Mutations at the interface between a nanobody and a DUF3081 protein

The surface covered by the nanobody lay across a helical face and the neighbouring strands and loops of its target, a DUF3081 domain-containing protein from Alteromonadaceae. It mixed aromatic and aliphatic side chains with polar and charged ones.

Target sequence: MKNDIDSKFILSVFDKIIQHGEKKGEEHFLMGIKVYTDFDGYTLFVEDAQVQLNFGFHNKYHFNYEKEEHCEKFIKKLKAIDDEY

Starting nanobody sequence: EVQLVESGGGLVKPGGSLRLSCAASGFTFDILIMAWFRQAPGKEREFVSAIITRRHTPYADSVKGRFTISRDNAKNSLYLQMNSLRAEDTAVYYCAANIATSGGPFDDGNTVWGQGTLVTVSS

Residues were numbered sequentially along each chain, without an antibody numbering scheme. All structures and binding effects were computed, and confirming them would take experiments. Each variant was made from the running best, initially the starting nanobody, and compared with it.

The predicted effect of Ile52Trp, in the binder's CDR2, on binding was strongly detrimental. Ile52 had rested against target Leu44, on a strand. With the much larger tryptophan in this sequence, no reliable complex emerged, leaving no new contacts to explain the loss. The variant was discarded.

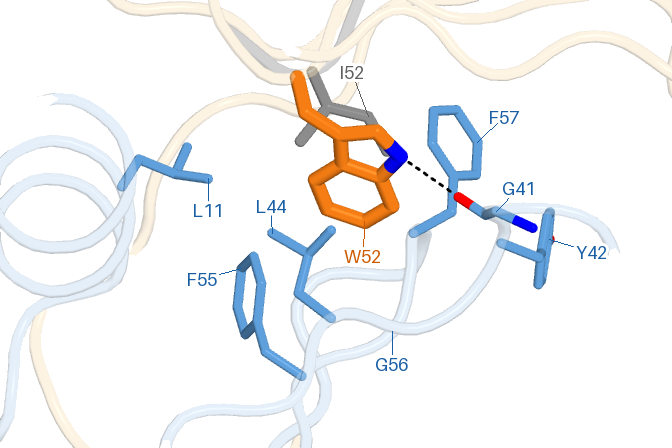
Ile52Trp, with the old side chain in gray, the new one in orange and target residues, including Tyr42, Leu44 and Phe57, in blue. The close-ups each come from a single predicted structure, whose polar contacts are dashed; only those that persist from model to model count as bonds in the text.

Thr53Arg in CDR2 and Pro105Gln in CDR3 were together expected to lower affinity greatly. Thr53 had touched target Leu11 and hydrogen-bonded to target Asp15, whereas Pro105 only grazed the surface. The variant could not be placed with confidence and was dropped, with neither mutation identifiable as the cause.

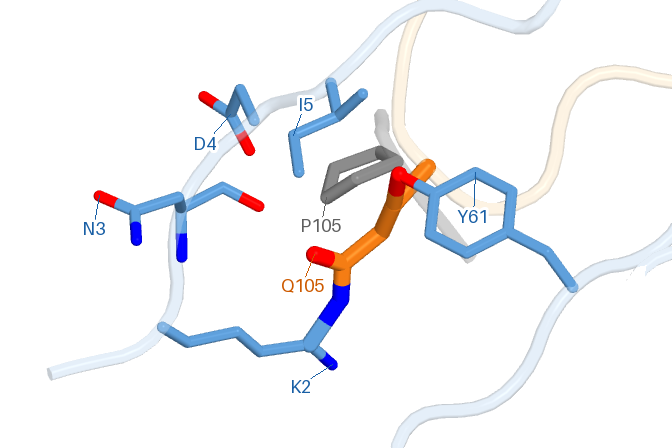
Pro105Gln beside target Asn3, Ile5 and Tyr61.

For the His56Asn variant, altered in CDR2, computed affinity fell far below that of the running best. The histidine had lain against target Phe14 and Thr37 and hydrogen-bonded to the backbone of target Gly41. Asparagine gave no dependable binding geometry, perhaps because this site needed a ring, and was not kept.

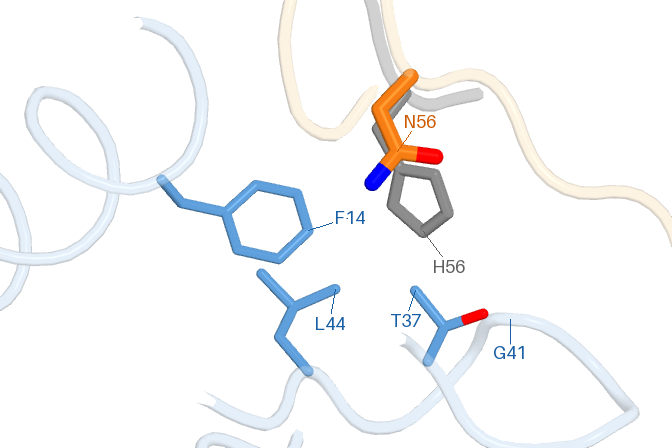
His56Asn with target Phe14, Thr37, Gly41 and Leu44.

With Ile52Trp and Pro105Ser, the binder's modelled hold on the target loosened sharply. As with Ile52Trp alone, no convincing arrangement replaced the isoleucine's contact with target Leu44. Serine had offered no rescue, and the starting nanobody remained the running best.

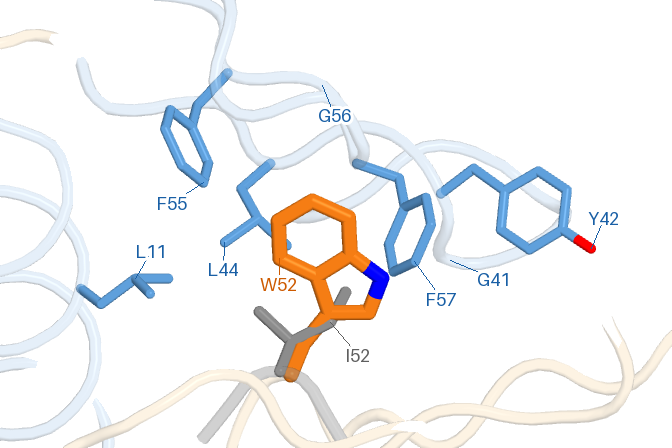
Ile52Trp among target Leu11, Tyr42, Leu44 and Phe57.

The effect of Gly104Asp, in CDR3, on predicted binding was about neutral. Both residues merely brushed target Tyr61, suggesting that the added carboxylate found little to engage. Glycine was retained.

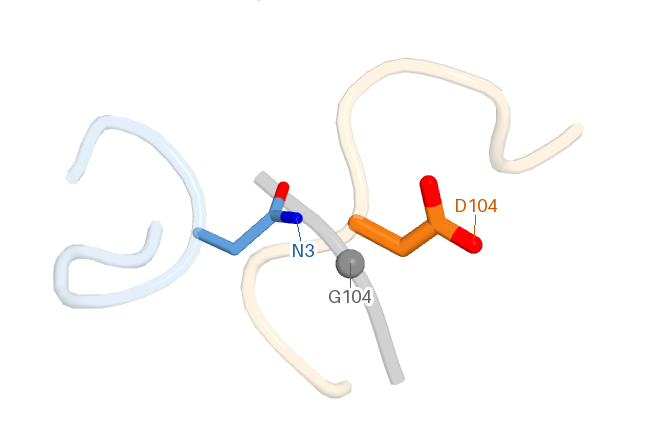
Gly104Asp near target Asn3.

Asn98Tyr in the binder's CDR3 was expected to raise affinity. The asparagine had contacted target Phe57, while the tyrosine lay against target Phe55 and Ser7 and hydrogen-bonded to the serine. A ring tipped with a hydroxyl plausibly suited this pairing of aromatic and polar neighbours, although binder His56 lost contact with target Thr37. The variant became the running best.

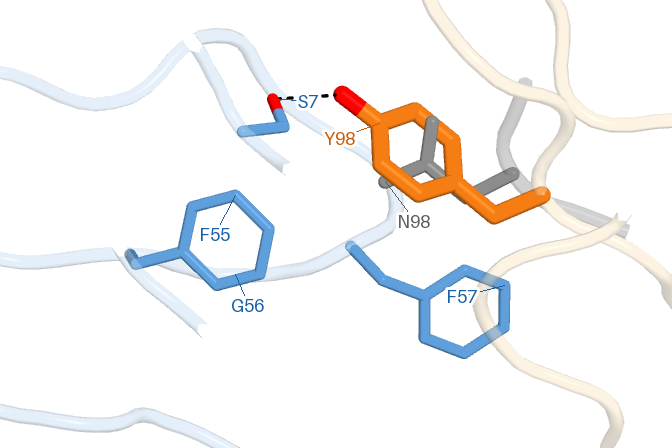
Asn98Tyr with target Ser7, Phe55, Gly56 and Phe57.

For the variant combining Ile33Gln in CDR1 with Phe106Asp in CDR3, predicted affinity fell steeply. Ile33 had covered target Leu11, Phe55 and Phe57, and Phe106 had met target Lys2, Ile5, Tyr61 and Phe63. Polar replacements probably suited these largely hydrophobic partners poorly, but the binder's placement was uncertain and the two effects were inseparable. Neither mutation was kept.

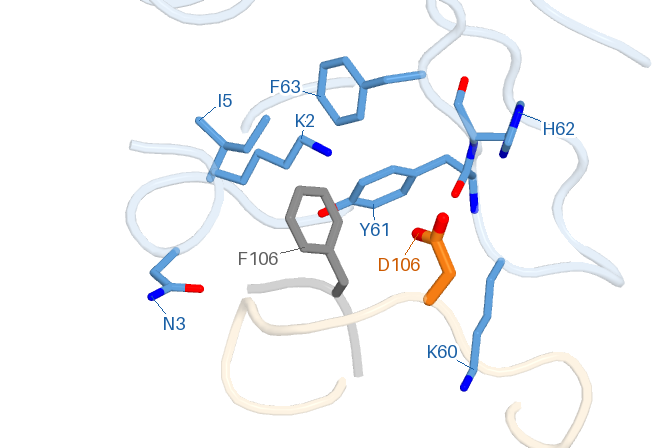
Phe106Asp, with the variant superimposed on the earlier design's pose, near target Lys2, Ile5, Tyr61 and Phe63.

With His56Tyr, the binder's computed hold tightened. The tyrosine preserved contact with target Phe14, reached target Ile18, and hydrogen-bonded to target Thr37 where histidine had bonded to the Gly41 backbone. The longer side chain appeared to bridge helix and strand. Elsewhere, binder Phe47 and Ile52 gained contacts, while binder Thr53, Arg55 and Asp61 lost some. Tyr56 was carried forward with Tyr98.

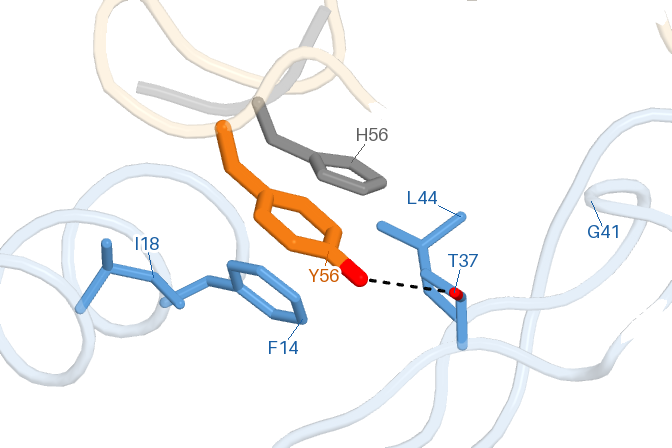
His56Tyr with target Phe14, Ile18, Thr37 and Gly41.

The modelled effect of Phe106Arg on binding was roughly neutral. The phenylalanine had leaned on target Lys2, Tyr61 and Phe63, whereas arginine only skimmed target Ile5 and Tyr61. A new backbone hydrogen bond from binder Arg45 to target Tyr42 may have compensated, or the ring may have contributed little at this stage. Phe106 stayed.

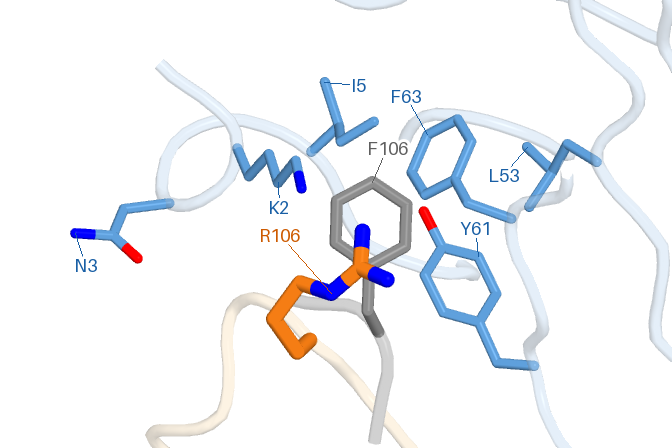
Phe106Arg with target Lys2, Ile5, Tyr61 and Phe63.

Ile52Trp, combined with Ser102Asp in CDR3, was expected to raise affinity greatly. Where isoleucine had met only Leu44, the broad indole spread across target Thr37, Tyr42, Thr43, Leu44, Gly56 and Phe57. Binder Phe106 also reached target Asp6, while position 102 made no lasting contact before or after. The new packing was an attractive explanation, but tryptophan had fared badly in the starting sequence. Its fit may have depended on Tyr56, Tyr98 or Asp102, and neither mutation could be credited alone. Both entered the running best.

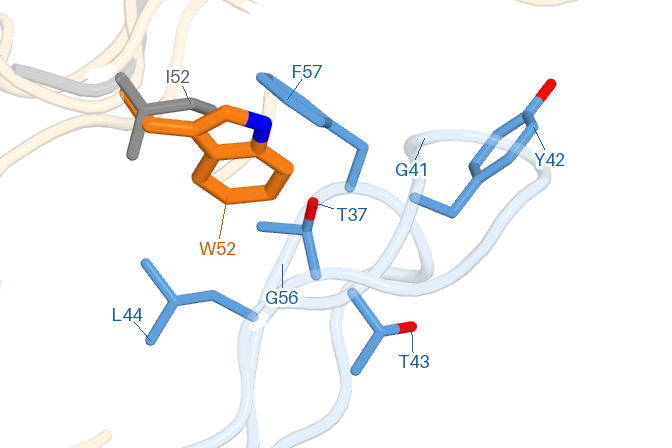
Ile52Trp with target Thr37, Tyr42, Thr43, Leu44, Gly56 and Phe57.

For the Asn110Ile variant, altered in CDR3, computed affinity fell. The asparagine had lightly touched target Asn59, and isoleucine found no steady partner. Binder Phe106 also lost its contacts with target Asp6, Ser7 and Ile10, suggesting an indirect effect on the shape of the loop. Asn110 was retained.

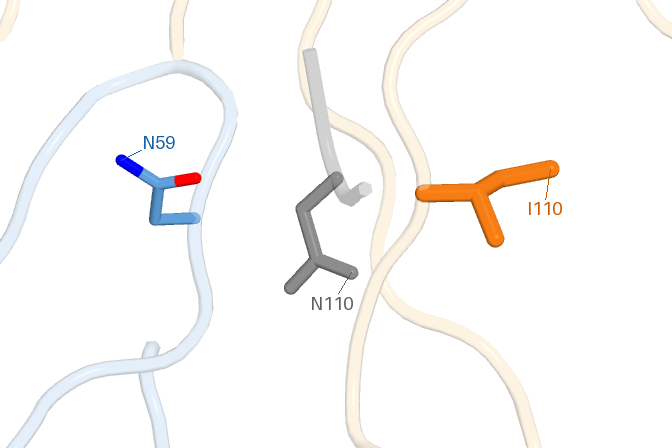
Asn110Ile beside target Asn59.

With Thr53Tyr, the predicted hold loosened markedly. Threonine had contacted target Phe14 and hydrogen-bonded to target Asp15; tyrosine lay along target Leu11, Ser12 and Asp15 without that bond. Binder Arg55 lost its backbone hydrogen bond to the same aspartate, and Trp52 exchanged target Thr37 and Thr43 for Leu11 and Phe55. The bulky ring seemed to displace CDR2, and it was not adopted.

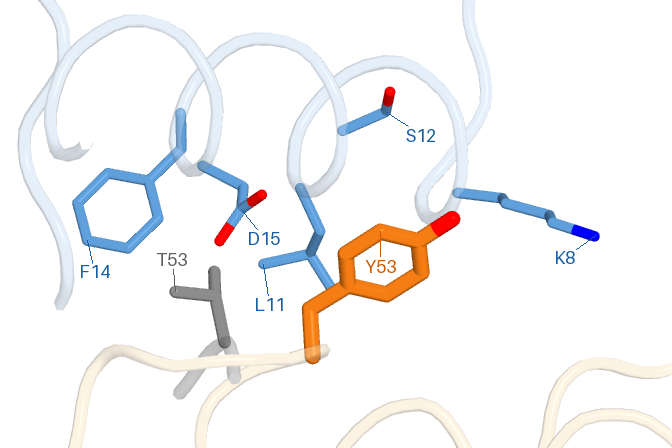
Thr53Tyr with target Leu11, Ser12, Phe14 and Asp15.

The computed effect of Ile33Phe on binding was essentially neutral. Phenylalanine kept the contacts with target Leu11 and Phe57 and added target Phe55 and Gly56, while binder Asp30 and Ala100 settled against target Lys8. Loss of the backbone hydrogen bond from binder Arg55 to target Asp15 may have offset these gains. Ile33 remained.

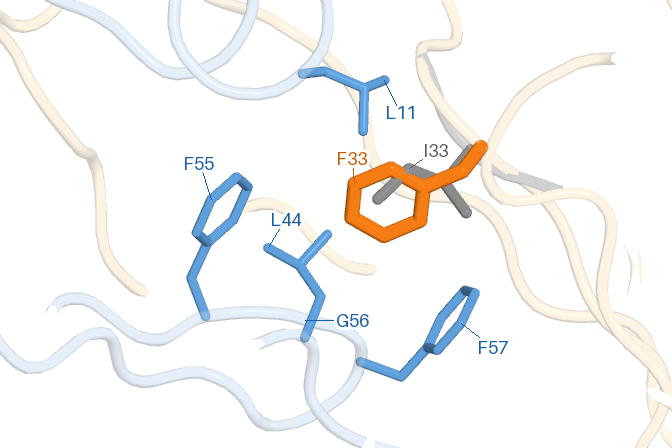
Ile33Phe with target Leu11, Phe55, Gly56 and Phe57.

Leu32Gln in CDR1 and Thr111Ser in CDR3 were expected to lower affinity substantially. Glutamine preserved the leucine's contacts with target Ser7, Lys8 and Leu11, adding a hydrogen bond to Ser7. Serine, however, gave up the threonine's packing against target Phe57 and its hydrogen bonding to target Asn59, and scarcely reached target His58. Binder Arg55 again lost its backbone bond. These losses offered a possible explanation, though neither mutation was tested alone, and both were discarded.

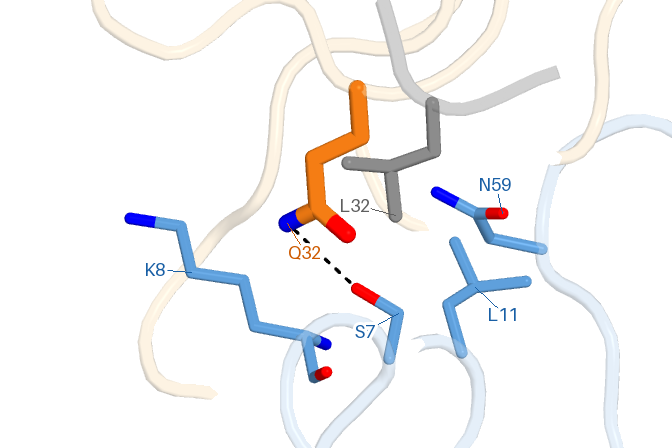
Leu32Gln with target Ser7, Lys8, Leu11 and Asn59.

For the Tyr56Phe variant, modelled affinity fell sharply. The ring still met target Phe14, Ile18 and Thr37, but without the hydroxyl it could not hydrogen-bond to Thr37. Because the packing partners were unchanged, that bond appeared to account for much of the tyrosine's value. Tyr56 was kept.

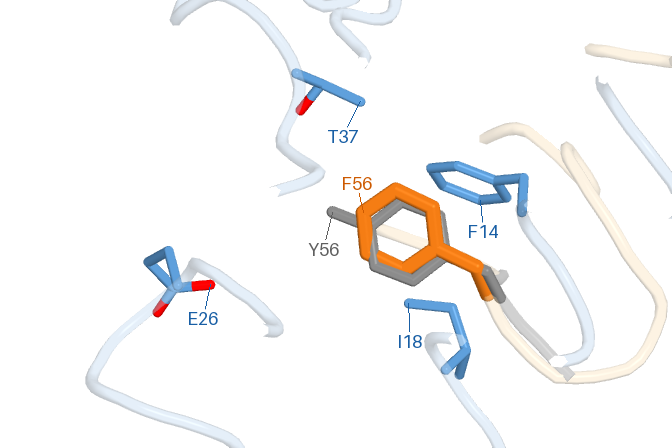
Tyr56Phe with target Phe14, Ile18, Glu26 and Thr37.

With Ile33Trp and the CDR3 mutation Ala96Trp, the predicted hold loosened greatly. Both original residues had abutted target Phe57, so two indoles may have overcrowded that space. No trustworthy complex was available to check this, and the variant was set aside.

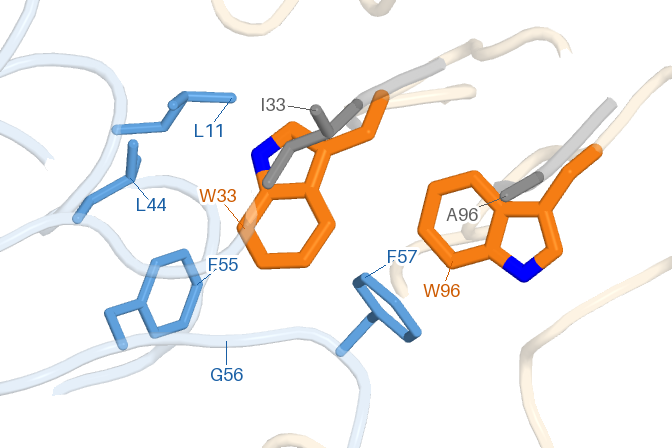
Ile33Trp and Ala96Trp with target Leu11, Leu44, Phe55 and Phe57.

The best design overall carried Ile52Trp, His56Tyr, Asn98Tyr and Ser102Asp. It was predicted to bind far better than the starting nanobody, through a confidently modelled interface.

Final nanobody sequence: EVQLVESGGGLVKPGGSLRLSCAASGFTFDILIMAWFRQAPGKEREFVSAIWTRRYTPYADSVKGRFTISRDNAKNSLYLQMNSLRAEDTAVYYCAAYIATDGGPFDDGNTVWGQGTLVTVSS

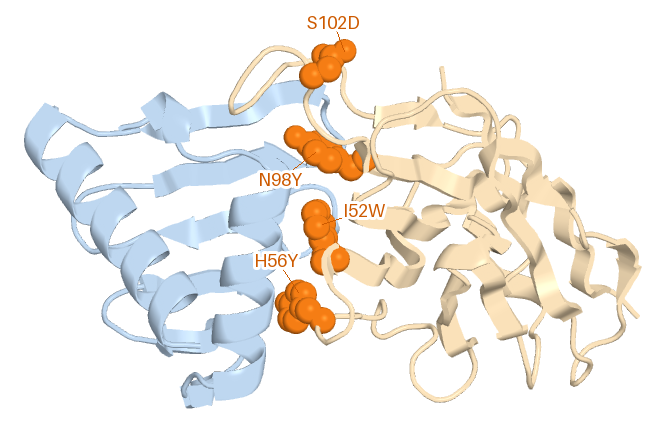
The whole final complex, with the target in pale blue, the binder in pale orange and the side chains that differ from the start as orange spheres.

Taken together, the predictions favored hydrophobic cover around target Phe57, supplied by binder Ile33, Ala35, Phe37, Trp52 and Ala96, although Trp52 was favored only alongside the other retained mutations. They also favored tyrosine at binder position 98, against target Ser7 and Phe55, and at position 56, where the ring met the helix and the hydroxyl bonded to target Thr37. Polar anchors completed the interface: a compact Thr53 and a positive Arg55 engaged target Asp15, binder Asp30 formed a salt bridge with target Lys8, and binder Gly109 and Thr111 hydrogen-bonded to target Asn59.

The predictions disfavored bulk at binder position 53, asparagine or phenylalanine at 56, and isoleucine at 110. As pairs, they disfavored polar residues at 33 and 106, Gln32 with Ser111, and tryptophans at 33 and 96. Added charge at 104 or arginine at 106 brought no predicted benefit, and neither did wider packing at 33 that came with weaker hydrogen bonding to target Asp15.